The site on this target, a GST C-terminal domain-containing protein from Peronosporaceae, posed a mixed chemical problem. Its helices presented aliphatic, aromatic and methionine side chains interspersed with charged groups, while a neighbouring strand offered backbone hydrogen-bonding partners. A binder had to cover the nonpolar surface without leaving polar groups buried and unpaired.

Target sequence: MNPNGLIPVLQDGDFSLFEGGAIMVYLAEKFGWTDLYPADARAHAKVNQYLHWHHTNARLITPKVLVPLMHTKQNAATAEEAVLVKDTPALLAKLTELLEKFLVKDFVAETDHVTLADVAAYCEFVQIELMGIFDFSKYPKVSAWLKRMKTVPHHDEIHEPLDQFLTSLGLKTKANP

Starting binder sequence: SEELEVALEVLQYFMTLEEVLEVKPANDDVNEDVEDASVIKIDGDDNDPKKLRRQIRRQLMRLV

Predicted structure:
Amino acid sequence: MNPNGLIPVLQDGDFSLFEGGAIMVYLAEKFGWTDLYPADARAHAKVNQYLHWHHTNARLITPKVLVPLMHTKQNAATAEEAVLVKDTPALLAKLTELLEKFLVKDFVAETDHVTLADVAAYCEFVQIELMGIFDFSKYPKVSAWLKRMKTVPHHDEIHEPLDQFLTSLGLKTKANP
Amino acid sequence: SEELEVALEVLQYFMTLEEVLEVKPANDDVNEDVEDASVIKIDGDDNDPKKLRRQIRRQLMRLV
């Protein structure tokens, strides 16, 4: 349980919203991000198919990998979290294998361009890549996709706060053969 | 595109903040910077994603 009792919230005037996935859909509609969240029924369905799968699969990287590792570094991991840390390689292999199957085309929702599906997936997987704790080279489609997502303008600047946070907690490996 | 940059930065902000909230100890007095950063406020009339991007970066960098 979160020791602060706070969760991230978007407030738009008197409107409040939580859950990152819901927030992203809201912003895409508010700002007219029609490439990221296409209105075409089939493209829209493929984005939402991934987002629903994401919520119970790749989204779990944060609570099942990041949080247990952070608590371990602070000598605060529970017994359950110690098991999760031990199971991390198997979980990442399973999730990466499943993401590989989503990449029928170059992007996660079977599009020729980035959508909210890629944004959601990348925000979870970039954490793993920054920590250097998993070898993606066995997964050619995920490897290529990660390289494509790194070409976003200002990519390193966008992820600098996360990188500094992980560094401050000692969660980046020094060597990743 | 600018849209993709903002989308990545906003979601990354929320996820990083979620993680910060898991490791910063709760104390008798909640840190004002943590409370401020836990909420992204936008104006219903303001459709400028560049302002949102600058706001969230500034707020998160104070915490990390």
């Amino acid at each position: 349980m979160n020791p602060n009792g706070l969760i991230p919230v978007l407030q738009d005037g008197d409107f409040s919203l939580f859950e990152g996935g819901a927030i992203m859909v809201y912003l895409a509609e508010k700002f007219g991000w029609t490439d990221l969240y296409p209105a075409d029924a089939r493209a829209h369905a493929k984005v939402n198919q991934y987002l629903h799968w994401h919520h119970t699969n790749a989204r779990l990287i944060t609570p099942k990998v990041l949080v247990p590792l952070m608590h371990t570094k602070q000598n605060a991991a529970t017994a359950e979290e110690a098991v999760l840390v031990k199971d991390t390689p198997a979980l990442l292999a399973k999730l990466t294998e499943l993401l590989e199957k989503f990449l029928v085309k170059d992007f996660v929702a079977e599009t020729d361009h980035v959508t909210l599906a890629d944004v959601a997936a990348y925000c979870e997987f970039v954490q793993i890549e920054l920590m250097g704790i998993f070898d993606f080279s066995k997964y050619p489609k995920v490897s290529a996709w990660l390289k494509r997502m790194k070409t976003v303008p200002h990519h390193d600047e966008i992820h600098e706060p996360l990188d500094q946070f992980l560094t401050s907690l000692g969660l980046k490996t020094k060597a990743n053969p | 595109s600018e849209e993709l940059e903002v989308a990545l930065e906003v979601l990354q902000y929320f996820m990083t903040l979620e993680e910060v909230l898991e490791v910063k100890p709760a104390n008798d007095d909640v840190n004002e910077d943590v409370e401020d950063a836990s909420v992204i406020k936008i104006d219903g009339d303001d459709n400028d994603p560049k302002k949102l991007r600058r706001q969230i970066r500034r707020q998160l960098m104070r915490l990390v």

The starting design was a 64-residue minibinder with three helices and a short strand. Each candidate was made from the best design so far and compared with it. Mutations always refer to the binder, and the residues they contact belong to the target. All structures and binding outcomes described here were predicted computationally, and none came from an experiment.

## Candidate 1: Val39→Met

Val39, in the binder's strand, rested against target Gln11. With methionine in its place, predicted binding held steady, and the starting design was retained. Met39 kept the Gln11 contact and also reached target Met1, but touching the end of the target chain apparently added little.

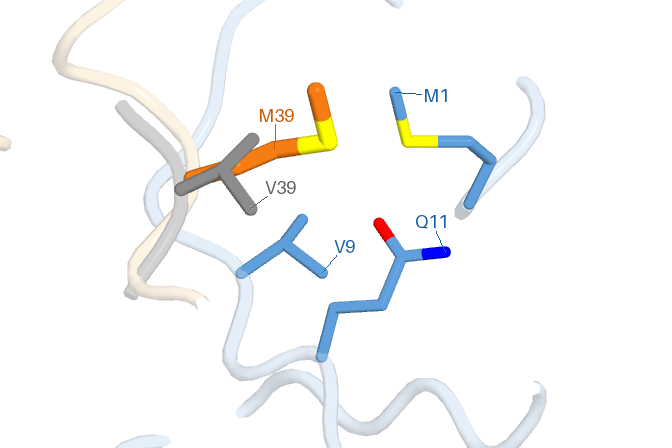
Val39→Met, with the old side chain in gray, the new one in orange and target Met1, Val9 and Gln11 in blue. Only one of the repeated predictions is pictured each time, with dashes for its possible hydrogen bonds; the text goes by what most predictions agree on, which may be fewer bonds.

## Candidate 2: Leu8→Asn + Glu19→Leu

In the binder's first helix, Leu8 touched target Val119 and Val152, and Glu19 lay against Thr62, Leu66, Met70 and Phe165. The modelled interface was plausibly as stable as before, and the pair was not adopted. Asn8 traded its partners for Ile158, whereas Leu19 kept all but Thr62. A better nonpolar match at position 19 may have offset a poorer one at position 8, or both mutations may have mattered little.

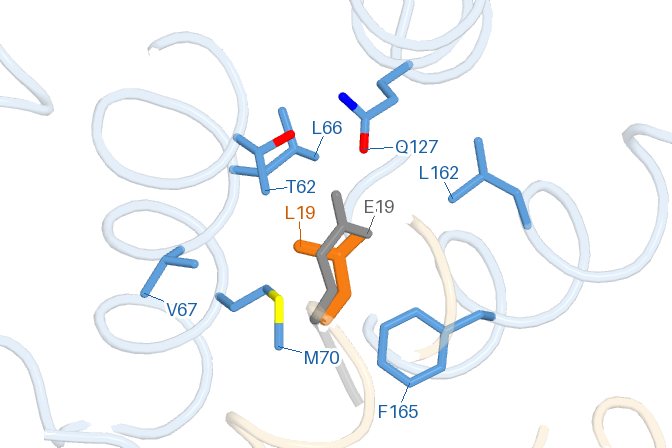
Glu19→Leu, shown with target residues including Thr62, Leu66, Met70 and Phe165.

## Candidate 3: Val6→Met + Gln59→Lys

Val6 in the first helix contacted target Trp33, while Gln59 in the third had no persistent partner on the target. The pair amounted to a predicted gain for binding and became the best design so far. Met6 still contacted Trp33, Lys59 remained without a partner, and binder Arg57 lost its salt bridge to target Glu160. The flexible methionine may have fitted the indole ring better, but the contacts did not explain the gain, and neither mutation was tested alone.

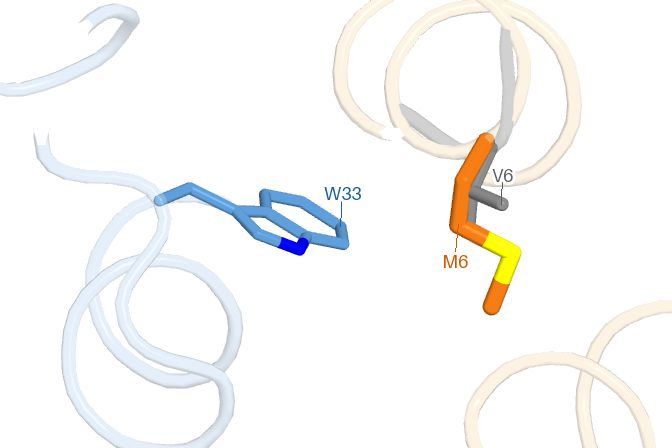
Val6→Met beside target Trp33.

## Candidate 4: Glu19→Val + Val39→Ile

Binder Glu19 lay against target Thr62, Leu66, Met70 and Phe165, and binder Val39 against Gln11. The computed consequence for complex formation was a loss, so both mutations were dropped. Ile39 added a contact with Val9, but Val19 no longer reached Thr62 or Leu66. Valine's short side chain may have underfilled that patch, although a cost from Ile39 could not be excluded.

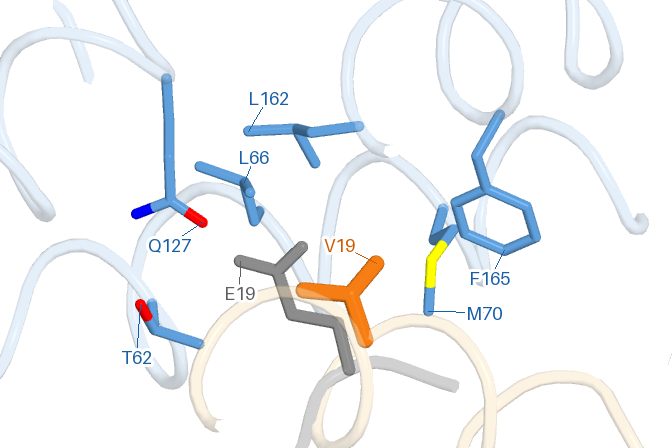
Glu19→Val, shown with target residues including Thr62, Leu66, Met70 and Phe165.

## Candidate 5: Ser1→Tyr

Ser1, at the binder's amino terminus, made no lasting contact with the target. The tyrosine mutant was classified as reducing predicted affinity and was set aside. Tyr1 reached target Pro153, but far along the helix, binder Leu21 lost its packing against target Asn4, Ile7 and Pro8. Accommodating the ring at one end may have disturbed the seating of the other.

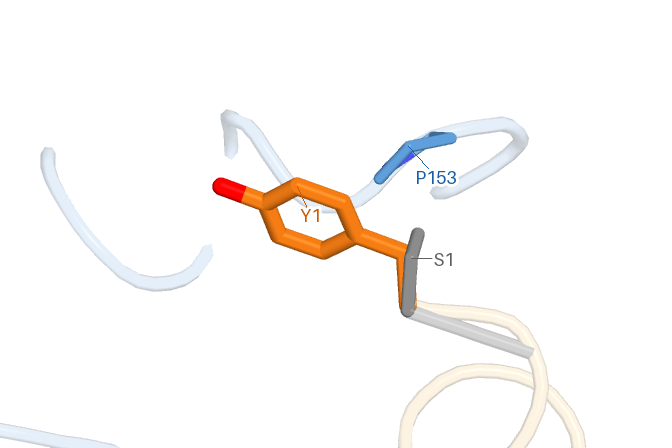
Ser1→Tyr beside target Pro153.

## Candidate 6: Glu3→Leu

Glu3, early in the first helix, touched target Trp33 and lay near the similarly charged Asp35. The leucine variant's modelled engagement with the target likely faded, and glutamate was kept. Leu3 preserved the Trp33 contact and removed the apparent repulsion, while binder Gln12 lost contact with target Leu162. These changes offered no clear explanation, though glutamate near a helix's amino terminus can stabilize the helix itself.

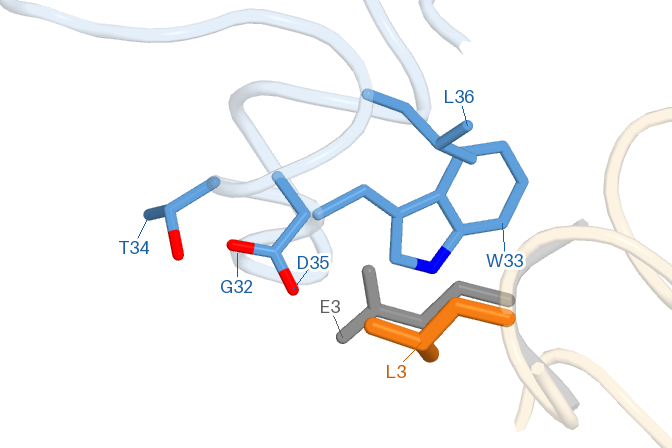
Glu3→Leu with the target segment from Gly32 to Leu36.

## Candidate 7: Glu35→Leu + Asp43→Ser

Glu35 in the second helix only grazed target Leu6, and Asp43, in the loop after the strand, brushed Asp12 and Gly13. Predicted binding stayed level with the best design so far, which was retained. Leu35 settled against Leu6, while Ser43 made only glancing contact with Asp12 and Lys30. Both positions seemed too peripheral for these substitutions to matter much.

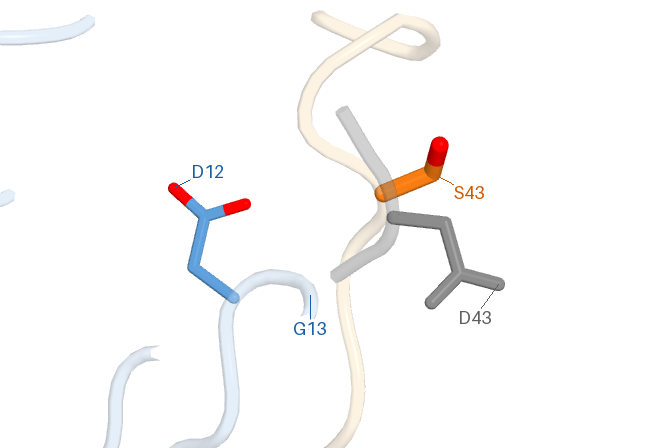
Asp43→Ser near target Asp12 and Gly13.

## Candidate 8: Asn47→Asp

Asn47, in the same binder loop, lightly touched target Lys30 and Phe31. After the mutation, the interface was predicted to be about as stable as before, and asparagine stayed. Asp47 formed a salt bridge with Lys30 and leaned on Phe31. The new ion pair may have done little more than repay the cost of drawing its charges out of water.

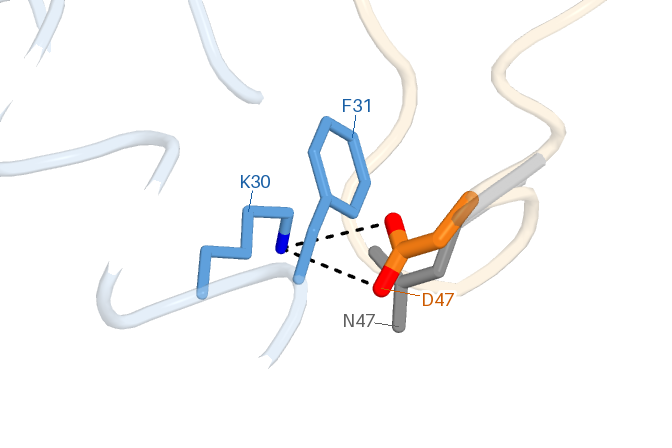
Asn47→Asp with target Lys30 and Phe31.

## Candidate 9: Ile40→Tyr

Ile40 joined the binder's strand to the target's through backbone hydrogen bonds with Val9 and Gln11, and its side chain lay on Leu10. The mutation represented a large predicted loss for binding and was rejected. Tyr40 kept the backbone bonds but contacted Pro8 instead of Leu10. Binder Ala7, Val10 and Leu11 also lost contact with target Val119, Met24 and Gly20, respectively. The ring was probably too bulky for this position and unsettled the first helix.

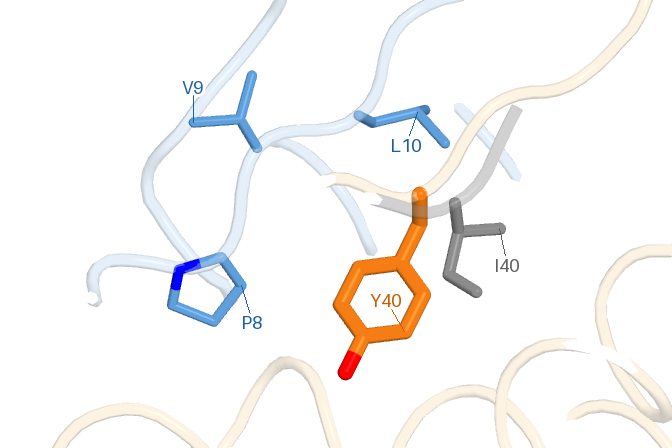
Ile40→Tyr with target Pro8, Val9 and Leu10.

## Candidate 10: Glu19→Ile

Binder Glu19, adjoining target Thr62, Leu66, Met70 and Phe165, was here mutated alone. This made no appreciable difference to computed complex formation and was not carried forward. Like leucine earlier, Ile19 gave up Thr62 but kept the other partners, including the Leu66 contact that valine had lost. In this pose, the negative charge therefore appeared dispensable, while reach may have mattered more.

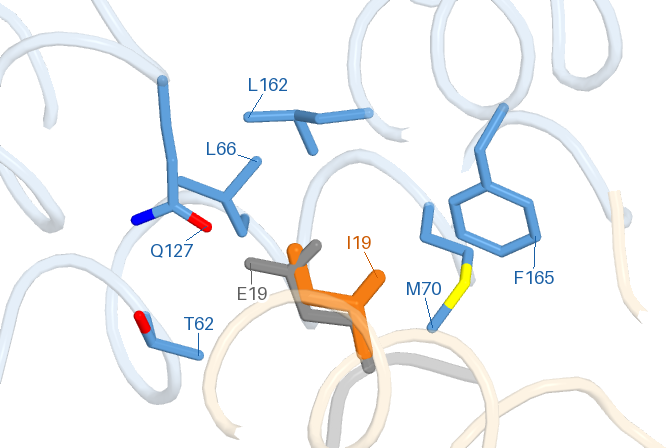
Glu19→Ile, shown with target residues including Thr62, Leu66, Met70 and Phe165.

## Candidate 11: Val23→Ala + Pro25→Ser

Late in the first helix, Val23 touched target Phe165 and hydrogen-bonded through its backbone to Asn4, which binder Pro25 only skimmed. The double mutant was classed as neutral for predicted affinity and was not kept. Ala23 contacted Met70 and Phe165, with its backbone now bonded to Gln74, and Ser25 had no stable partner. Binder Leu21 and Glu22 lost contact with target Asn4 and Asn2, respectively, suggesting an even exchange of interactions.

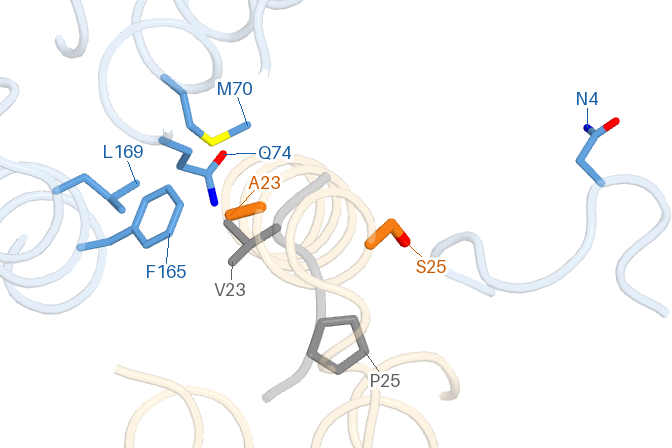
Val23→Ala + Pro25→Ser with target Asn4, Met70, Gln74, Phe165 and Leu169.

## Candidate 12: Glu22→Tyr + Asn47→Ser

Glu22 in the first helix contacted target Asn2 and Val67 and made a backbone hydrogen bond to His71, while binder Asn47 brushed Lys30 and Phe31. This variant's engagement with the target was expected to weaken, and it was discarded. Tyr22 lay against Met1 and Asn2, having left Val67 and His71, and Ser47 remained marginal. Losing hold of that target helix was a plausible cause, but the effects of the mutations were not separated.

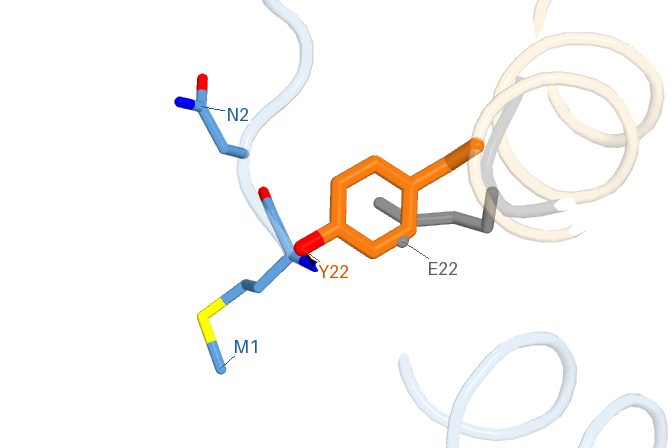
Glu22→Tyr near target Met1 and Asn2, with the old binder superimposed on the new pose.

## Candidate 13: Leu8→Tyr + Ile40→Val

Binder Leu8 sat against target Val119 and Val152, and binder Ile40 paired with Val9 and Gln11 while covering Leu10. Predicted binding deteriorated sharply against the best design so far, and neither mutation was retained. Val40 preserved the strand contacts. Tyr8 left Val152, contacted Val119, Tyr122 and Cys123, and hydrogen-bonded to His159, while binder Glu5 lost its contact with target Pro153 and its hydrogen bond to His154. The ring may have crowded the helix out of position, the smaller valine may have covered Leu10 less fully, or both.

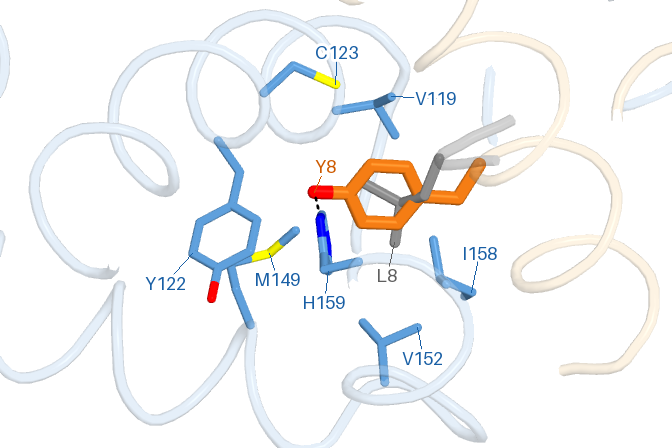
Leu8→Tyr, shown with target residues including Val119, Tyr122, Cys123, Val152 and His159.

## Candidate 14: Pro25→Ile

Pro25, within the first helix, made only faint contact with target Asn4. Isoleucine brought a large predicted gain for binding, and this candidate became the best design so far. Ile25 rested on target Ile7, and the binder shifted its pose. Binder Leu4 and Leu8 gained target Leu36 and binder Val10 gained target Trp33, while binder Glu3 moved away from target Trp33 and Asp35.

Proline lacks the amide hydrogen needed for regular helical bonding, so its removal may have let the helix reseat. Serine had brought no gain here, albeit alongside Val23→Ala, which suggested that the nonpolar side chain also contributed.

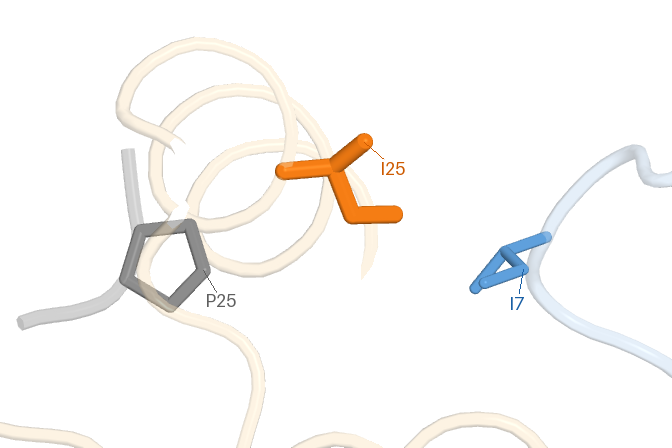
Pro25→Ile beside target Ile7, with the old binder superimposed on the new pose.

## Candidate 15: Met15→Gly

In the shifted pose, Met15 in the middle of the first helix contacted target Met24, Ala120 and Cys123. The modelled interface with glycine was plausibly just as stable, and methionine was retained. Gly15 scarcely reached Met24 and Cys123, but binder Glu19 left target Thr62 to contact Cys123 and hydrogen-bond to the backbone of Glu124. This rearrangement may have compensated for the missing side chain.

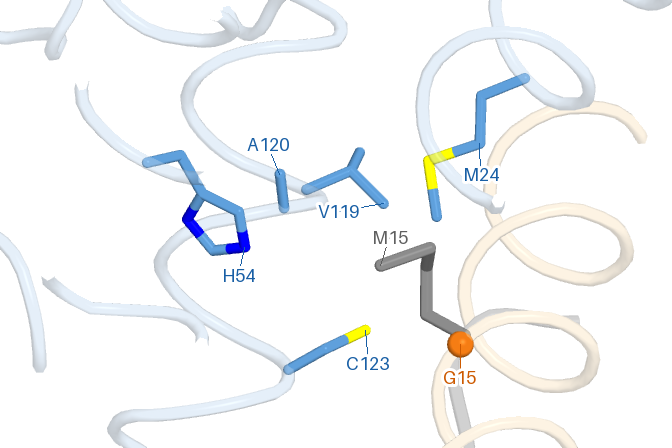
Met15→Gly with target Met24, His54, Val119, Ala120 and Cys123.

## The best design and the preferences of the site

Candidate 14 was the best design overall. It carried Val6→Met + Pro25→Ile + Gln59→Lys and was predicted to bind far better than the starting design, with a confidently modelled interface.

Final binder sequence: SEELEMALEVLQYFMTLEEVLEVKIANDDVNEDVEDASVIKIDGDDNDPKKLRRQIRRKLMRLV

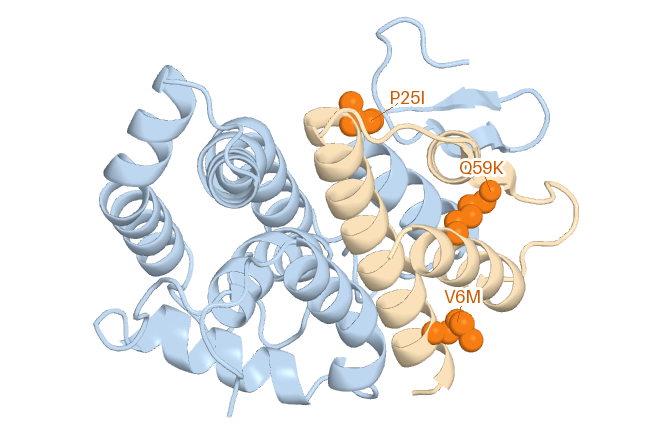
The whole final complex, with the target in pale blue, the binder in pale orange and the side chains that differ from the start as orange spheres.

The predictions favored a long first helix with a largely nonpolar face. Binder Leu4, Ala7, Leu8, Val10 and Leu11 covered the region around target Trp33 and Leu36, binder Phe14 lay on target Pro8, Ile23 and Met24, and binder Val20 and Val23 met target Phe165. Polar contacts accompanied this face, from binder Gln12 to target His159 and from binder Glu22 to target Arg59. The clearest single gain came from isoleucine in place of proline at binder position 25, opposite target Ile7. Binder Met6 and Lys59 were supported only as a pair.

The favored design also paired its strand with target Val9 and Gln11, placing the branched aliphatic side chains of binder Ile40 and Ile42 over target Leu10. Its third helix added nonpolar cover for target Phe31 and Pro161.

The predictions disfavored tyrosine at binder position 1 and especially at 40, as well as leucine in place of Glu3. Tyrosine at 8 or 22 and valine at 19 were suspect, though each was tested only with another mutation. Extra peripheral contacts at positions 35, 39 and 47 brought no evident benefit. These preferences were all computed before the pose shifted, and afterward even the well-contacted binder Met15 appeared dispensable. Overall, the models favored aliphatic side chains that let helix and strand seat together over bulky additions that gained local contacts at the expense of others.